# A nanobody against a hydrogenase expression/formation protein

The starting design is this nanobody: QVQLQESGGGLVQPGGSLRLSCAASGSIGDLYDMGWYRQAPGKQREPVAISRSDGDLLYAEPVKGRFTISRDNAQNKVYLQMNSLKPEDTAVYYCWLRNDFSPYSSWGQGTQVTVSS

Its target is a hydrogenase expression/formation protein from Caldimicrobium thiodismutans: MAKVLILGLGNILLRDEGLGVKLLQELEKEFLFPEEVILHDGGTGAFFLLPYLFSAEKVIIIDAVKSGNSPGTILFEPLSALPRDTLEKISLHEIGLPDLLRILEFAGKNFEEIFLAGIEPKNLEVGLELSEEVKRAIPELKEKILSLLKEWGISFQRVSKAP

In silico complex, binder last:
């Protein structure tokens, strides 16, 4: 029983920092996934992720990540291919992602795959609206996420928008 | 622990209707998704209709326009009105619930729906 976790991170009150949660919400509204796929709004709280991470074999993390690229740049990579500095910038407050993963490893949890599905942010001020650069990148990132799910053998369907 | 009890299945002719009910009890929590999955013989269990905690209603494409999910939050019940039933709707229908703060699903025992002339 392989469970897939799609995890949206970030603070929706800080413009582009909310993109992970907002894209997750779009996926929840647009698609009907099989039960083994869990879509979870993780916000920025690391403590509450543990049950979800323990339950999953494959993980996709959607987040705004500053990696030194221009705003709107997509970063879609397995975590093993990312520098530690990039991993430290994942939107978790109490502890960083590398430390969270170490805790899971000490507890005996290993993952088959973990991907970052990220976009370089432009604006992190207080506000609800995503920048134009991030908005323009979201359709491509969404398609990369869906393609990875298909590669993993996950069958899902688009919710029809009948006229 | 959450317990789910389905009712309302049965045998019906093509074009007929059935109404499924499910009551949830136990440690449900305040925010949860609830709905229906089905499993036909030799097939994987698949989603049919989901009532999300935020009020959104999601339908699988084969049932859209024919099935209607509704929800009574005060009684923790969900209903599935199934109209214009077809032989391909024949399956065991399972009530399903997942609290917004848990990765684990709760399942009913299932109720058989058979559409046959």

Numbering is sequential along each chain, and residues are the binder's unless marked as the target's. The CDR2 loop sits against target E28, K29 and L32, while CDR3 lies along target I38, P51, Y52 and S55. Framework residues Y37 and W107 rest on target E35.

All structures and binding outcomes here are computed predictions, not measurements. Each trial modifies the reference, the best design so far.

## The CDR3 edge and the CDR2 face

Problem 1. F to D at position 101 replaces a ring grazing target Y52, and Y to E at position 104 replaces one against target S55. How does binding compare with the start?

Solution. It is predicted to be better, and this becomes the reference. D101 makes a backbone hydrogen bond to target Y52, while E104 and R45 form salt bridges with target K3 and E35, respectively. These gains plausibly outweigh contacts lost by P103 and S105.

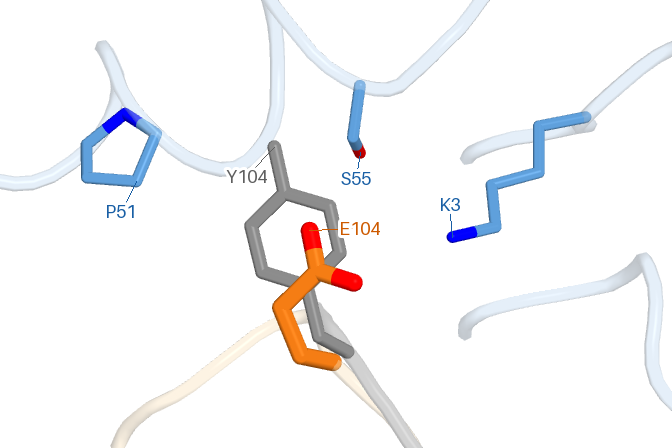
Y to E at position 104, with the old side chain gray, the new one orange and target K3, P51 and S55 blue. In every panel, a dashed line is a polar contact in that particular model; some don't hold up in repeat predictions, and the text doesn't count them.

Problem 2. L58 rests on target L32, and D101 has its backbone bond to target Y52. Gain, loss or no change from L to Q at position 58 and D to F at position 101?

Solution. A predicted gain, and both carry forward. Q58 touches target L32 and V159 and hydrogen-bonds to the backbone of target E28. Y59 gains a backbone pairing with target S160, though R52 loses its salt bridge to target E28. F101 keeps the backbone bond, so glutamine's polar tip is the likelier contributor.

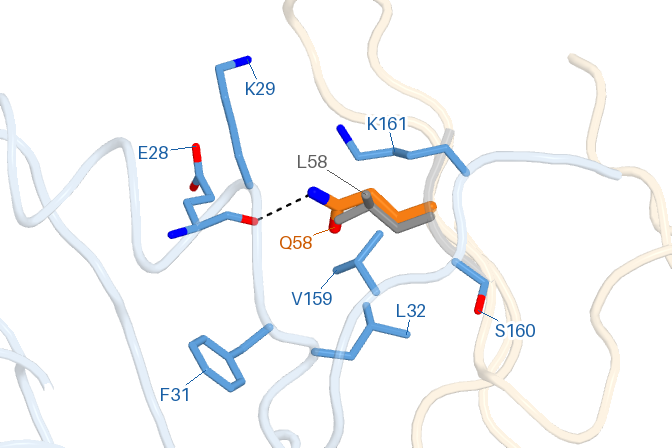
L to Q at position 58, with target E28, L32 and V159.

## CDR3 and the surface around target E28 and Y52

Problem 3. R98 lies against target I38, and S102 makes a backbone hydrogen bond to target Y52. What is the outcome of R to G at position 98 and S to N at position 102?

Solution. A large predicted reduction. The variant cannot be placed reliably, so its contacts are unknown. Glycine may remove packing and loosen the loop.

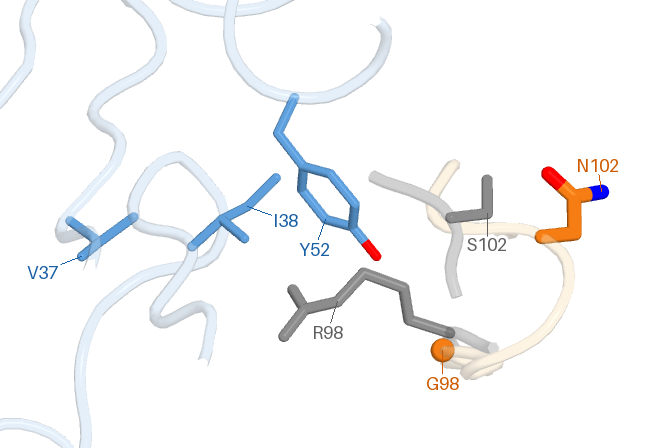
R to G at position 98 and S to N at position 102, overlaid on the reference pose with target I38 and Y52.

Problem 4. S to T at position 102 and P to L at position 103 alter a stretch touching target P51, Y52 and S55. How does the binder compare?

Solution. It is predicted to bind far worse. T102 keeps the backbone bond, but L103 meets target I38, H40 and Y52. R98 leaves target I38 and D100 loses its bond to target Y52. Despite new salt bridges to target E28, the loop may need proline's rigidity.

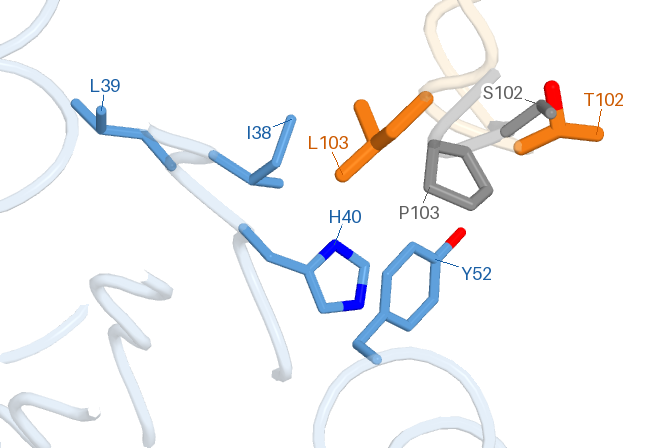
S to T at position 102 and P to L at position 103 near target I38, H40 and Y52, with the old binder overlaid on the new pose.

Problem 5. D100 and S102 both make backbone bonds to target Y52. Gain, loss or no change from D to Y at position 100 and S to R at position 102?

Solution. A predicted loss. Both bonds survive, while I50 loses contact with target L32. The bulkier side chains may shift the fit, but their own contacts offer no explanation.

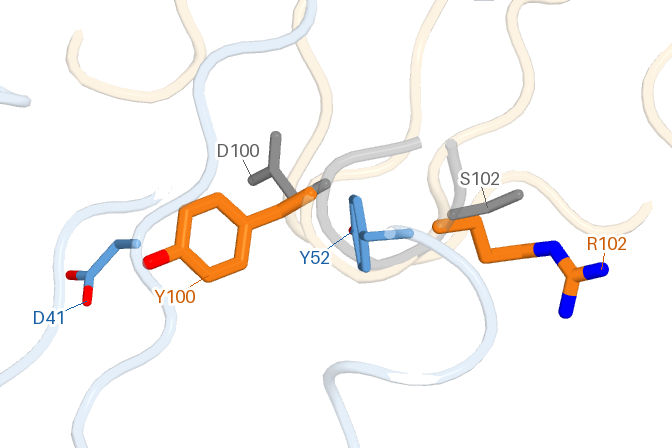
D to Y at position 100 and S to R at position 102, with target D41 and Y52.

Problem 6. R52 leans on target E28, and F101 has a backbone bond to target Y52. What follows from R to K at position 52 and F to D at position 101?

Solution. No meaningful shift is predicted, and the reference stays. K52 forms a salt bridge with target E28 and S105 regains target E35, but D101 only grazes target Y52, and I50 and R98 lose their packing. These changes may cancel.

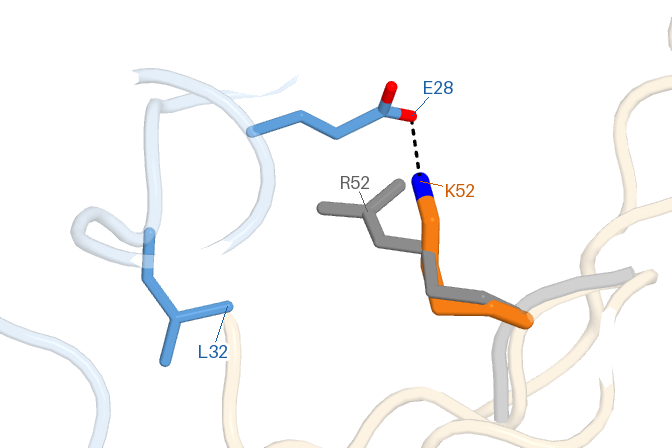
R to K at position 52, with target E28 and L32.

Problem 7. D to R at position 100 and F to D at position 101 replace residues with backbone bonds to target Y52. How does binding compare?

Solution. It is predicted to be better, giving a new reference. Both bonds persist, and R100 and R52 each gain a salt bridge with target E28. Positive charge probably suits this acidic neighbour, though neither substitution is tested alone.

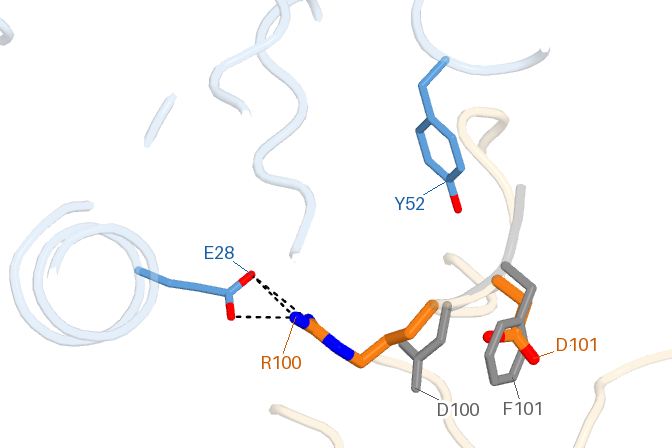
D to R at position 100 and F to D at position 101, with target E28 and Y52.

## CDR2, the target's tail and the neighbouring CDR3

Problem 8. L57 brushes target S160 and K161, while Y59 lies along the target's tail from S160 to P163. Gain, loss or no change from L to F at position 57 and Y to W at position 59?

Solution. A large predicted loss. F57 only grazes target K161. W59 keeps the backbone pairing but packs against target K161 alone, suggesting that the larger ring fits the tail poorly.

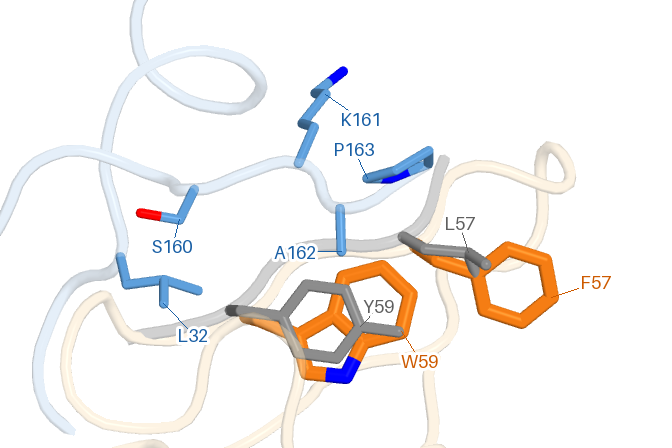
L to F at position 57 and Y to W at position 59, with target S160 to P163.

Problem 9. D56 pairs with target K161, and S102 bonds to target Y52. What is the outcome of D to G at position 56 and S to G at position 102?

Solution. A large predicted reduction. G102 keeps its backbone bond, but G56 makes no lasting contact. Although Q44 and Q58 add contacts, D54 loses its salt bridge to target K29 and Y59 releases target S160. The acid at 56 may anchor CDR2 near these lysines.

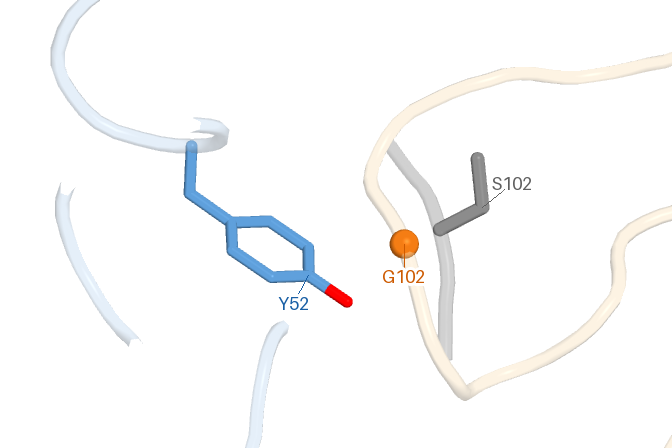
S to G at position 102, with target Y52.

Problem 10. R52 pairs with target E28, and P103 sits against target P51 and Y52. How does the binder compare after R to N at position 52 and P to L at position 103?

Solution. It is predicted to bind far worse, and no dependable arrangement emerges. Lost charge, an altered loop shape or both could be responsible.

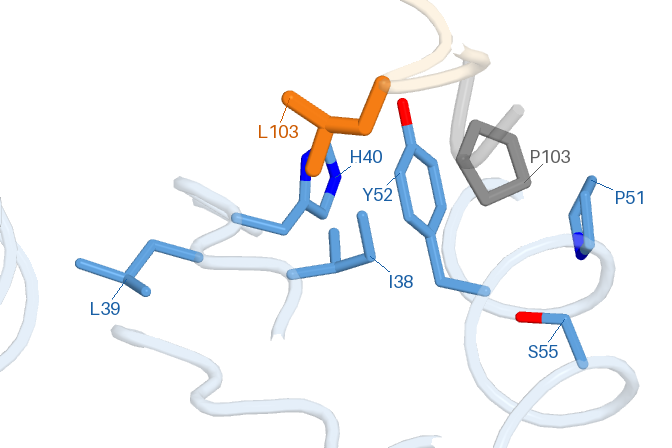
P to L at position 103, overlaid on the reference pose with target I38, P51 and Y52.

Problem 11. R52 and D56 form salt bridges with target E28 and K161, respectively. Gain, loss or no change from R to K at position 52 and D to S at position 56?

Solution. A large predicted loss. K52 keeps its bridge, but S56 has no stable partner, D54 loses target K29 and Y59 stops packing against target S160. The resemblance to trial 9 points toward the missing acid.

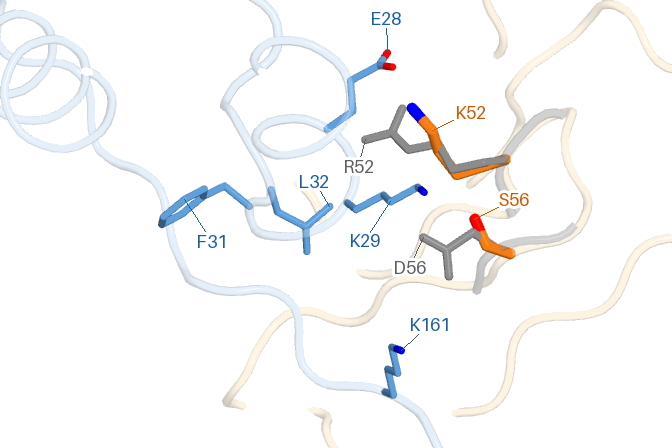
R to K at position 52 and D to S at position 56, with target E28, K29 and K161.

## Both loops around target E28, L32 and I38

Problem 12. Q58 contacts target E28, L32 and V159, and R98 rests on target I38. What comes of Q to V at position 58 and R to I at position 98?

Solution. A large predicted reduction, with no trustworthy model of the complex. Both branched replacements have less reach, and valine cannot supply glutamine's side-chain hydrogen bond, so either could matter.

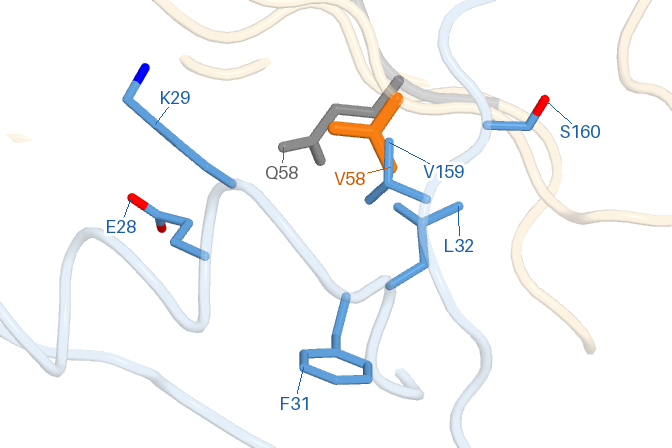
Q to V at position 58, overlaid on the reference pose with target E28, L32 and V159.

Problem 13. R98 touches target I38, and D101 bonds to target Y52. How does binding compare after R to L at position 98 and D to A at position 101?

Solution. It is predicted to be far worse. L98 finds no lasting contact, and A101 only brushes target Y52. Hydrophobicity alone apparently cannot replace arginine's long chain, though alanine may share the blame.

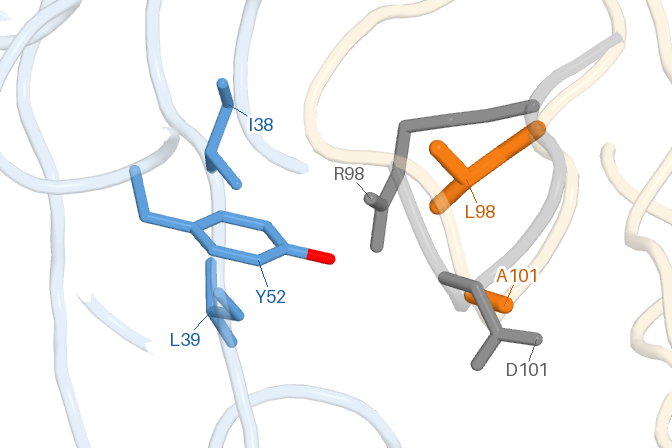
R to L at position 98 and D to A at position 101, with target I38, L39 and Y52.

Problem 14. Q58 hydrogen-bonds to the backbone of target E28, and S102 bonds to target Y52. Gain, loss or no change from Q to F at position 58 and S to L at position 102?

Solution. A large predicted loss. The binder's placement is uncertain, so crowding by these bulky nonpolar groups is only a possible cause.

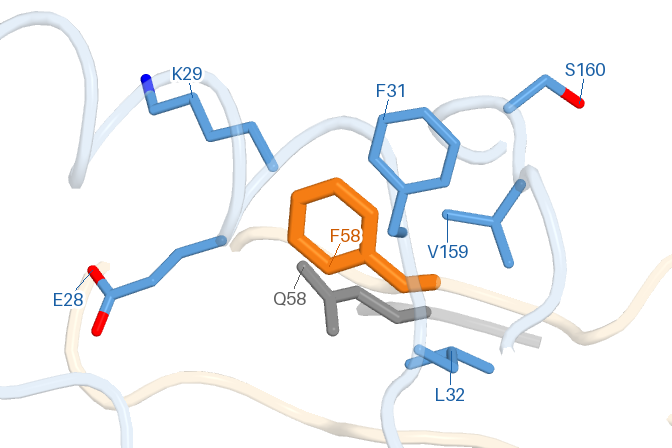
Q to F at position 58, with target E28, L32 and V159.

Problem 15. D56 pairs with target K161, and R100 with target E28. What is the outcome of D to E at position 56 and R to Y at position 100?

Solution. A predicted reduction. E56 keeps its bridge, but D54 loses target K29, and Y100 retains only the backbone bond to target Y52. The lost charge pairs probably account for the decline.

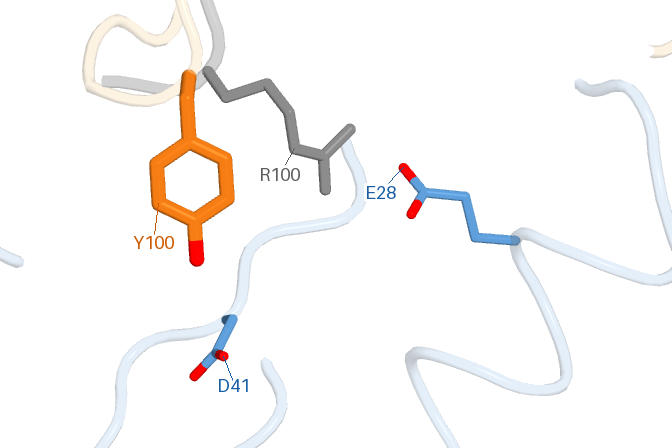
R to Y at position 100, with target E28 and D41.

Problem 16. I50 rests on target L32, and L57 skims target S160 and K161. How does the binder compare after I to F at position 50 and L to W at position 57?

Solution. It is predicted to bind worse. F50 still meets target L32 and W57 grazes target K161, but R52 loses its bridge to target E28. The added bulk may nudge CDR2 out of position.

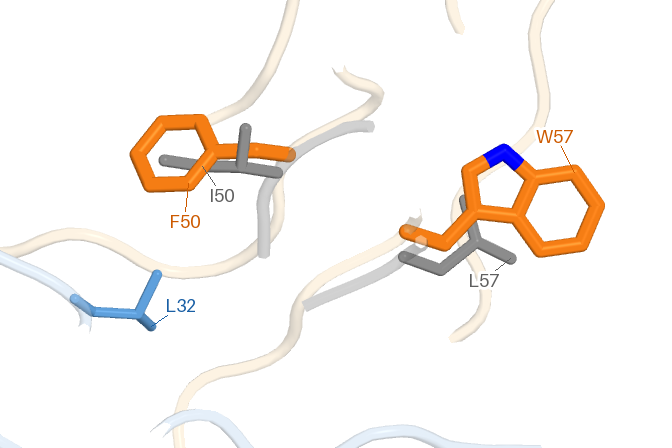
I to F at position 50 and L to W at position 57, with target L32.

Problem 17. R100 pairs with target E28 and, like D101, bonds to target Y52. Gain, loss or no change from R to V at position 100 and D to Y at position 101?

Solution. A predicted loss. Both backbone bonds remain, but the salt bridge goes, as does Y59's packing against target S160. As in trial 15, the charge at 100 seems valuable.

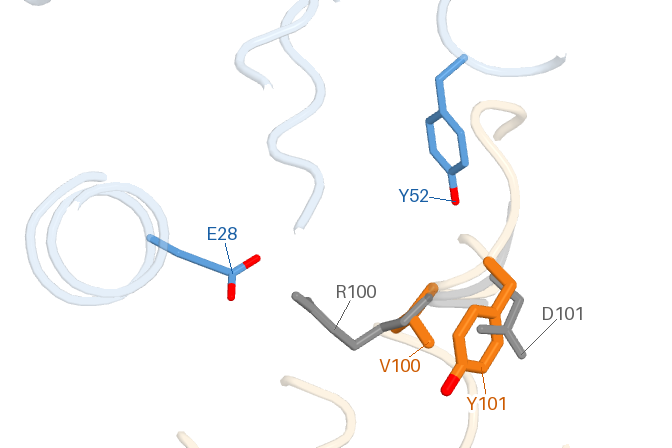
R to V at position 100 and D to Y at position 101, with target E28 and Y52.

Problem 18. I50 touches target L32, and S102 bonds to target Y52. What follows from I to L at position 50 and S to T at position 102?

Solution. No meaningful shift is predicted, and the reference stays. Both contacts persist, probably because size and chemistry change little. This tolerance of threonine also casts suspicion on L103 in trial 4.

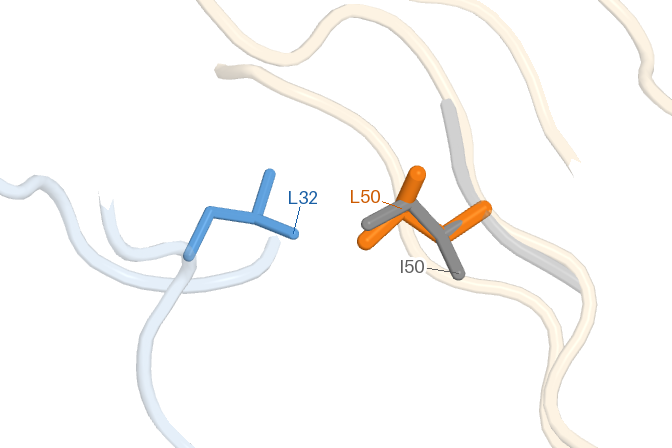
I to L at position 50, with target L32.

## The whole interface

The best design comes from trial 7 and is predicted to bind far better than the start, with a confidently modelled interface. It carries L to Q at position 58, D to R at position 100, F to D at position 101 and Y to E at position 104.

Its sequence is: QVQLQESGGGLVQPGGSLRLSCAASGSIGDLYDMGWYRQAPGKQREPVAISRSDGDLQYAEPVKGRFTISRDNAQNKVYLQMNSLKPEDTAVYYCWLRNRDSPESSWGQGTQVTVSS

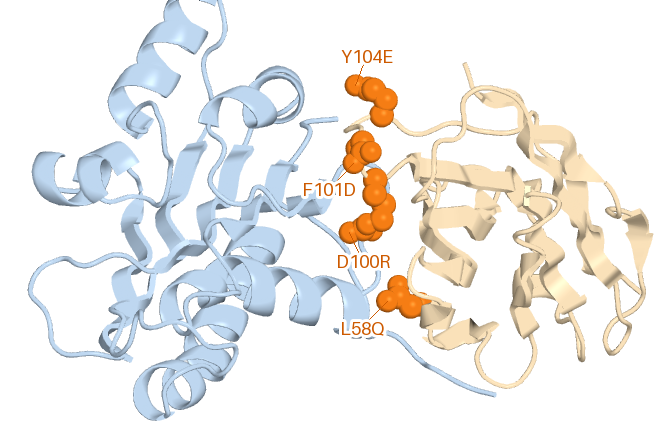
The final complex, with the target pale blue, the binder pale orange and side chains that differ from the start as orange spheres.

Because substitutions come in pairs, individual preferences are inferred. The predictions favor matched charges: positive residues at 52 and 100 for target E28 and at 45 for target E35, and acids at 54, 56 and 104 for target K29, K161 and K3, respectively.

They also favor glutamine at 58 for combined packing and hydrogen bonding, tyrosine at 59 along the target's tail, and isoleucine or leucine at 50 against target L32. In CDR3, they favor a long arginine at 98 against target I38, serine or threonine at 102, and proline at 103. Position 101 accepts either aspartate or phenylalanine.

The predictions argue against removing the acid at 56, shortening R98, putting leucine at 103 or adding larger rings to CDR2. Backbone bonds to target Y52 survive in many weaker-predicted variants, so preserving those bonds alone is not enough.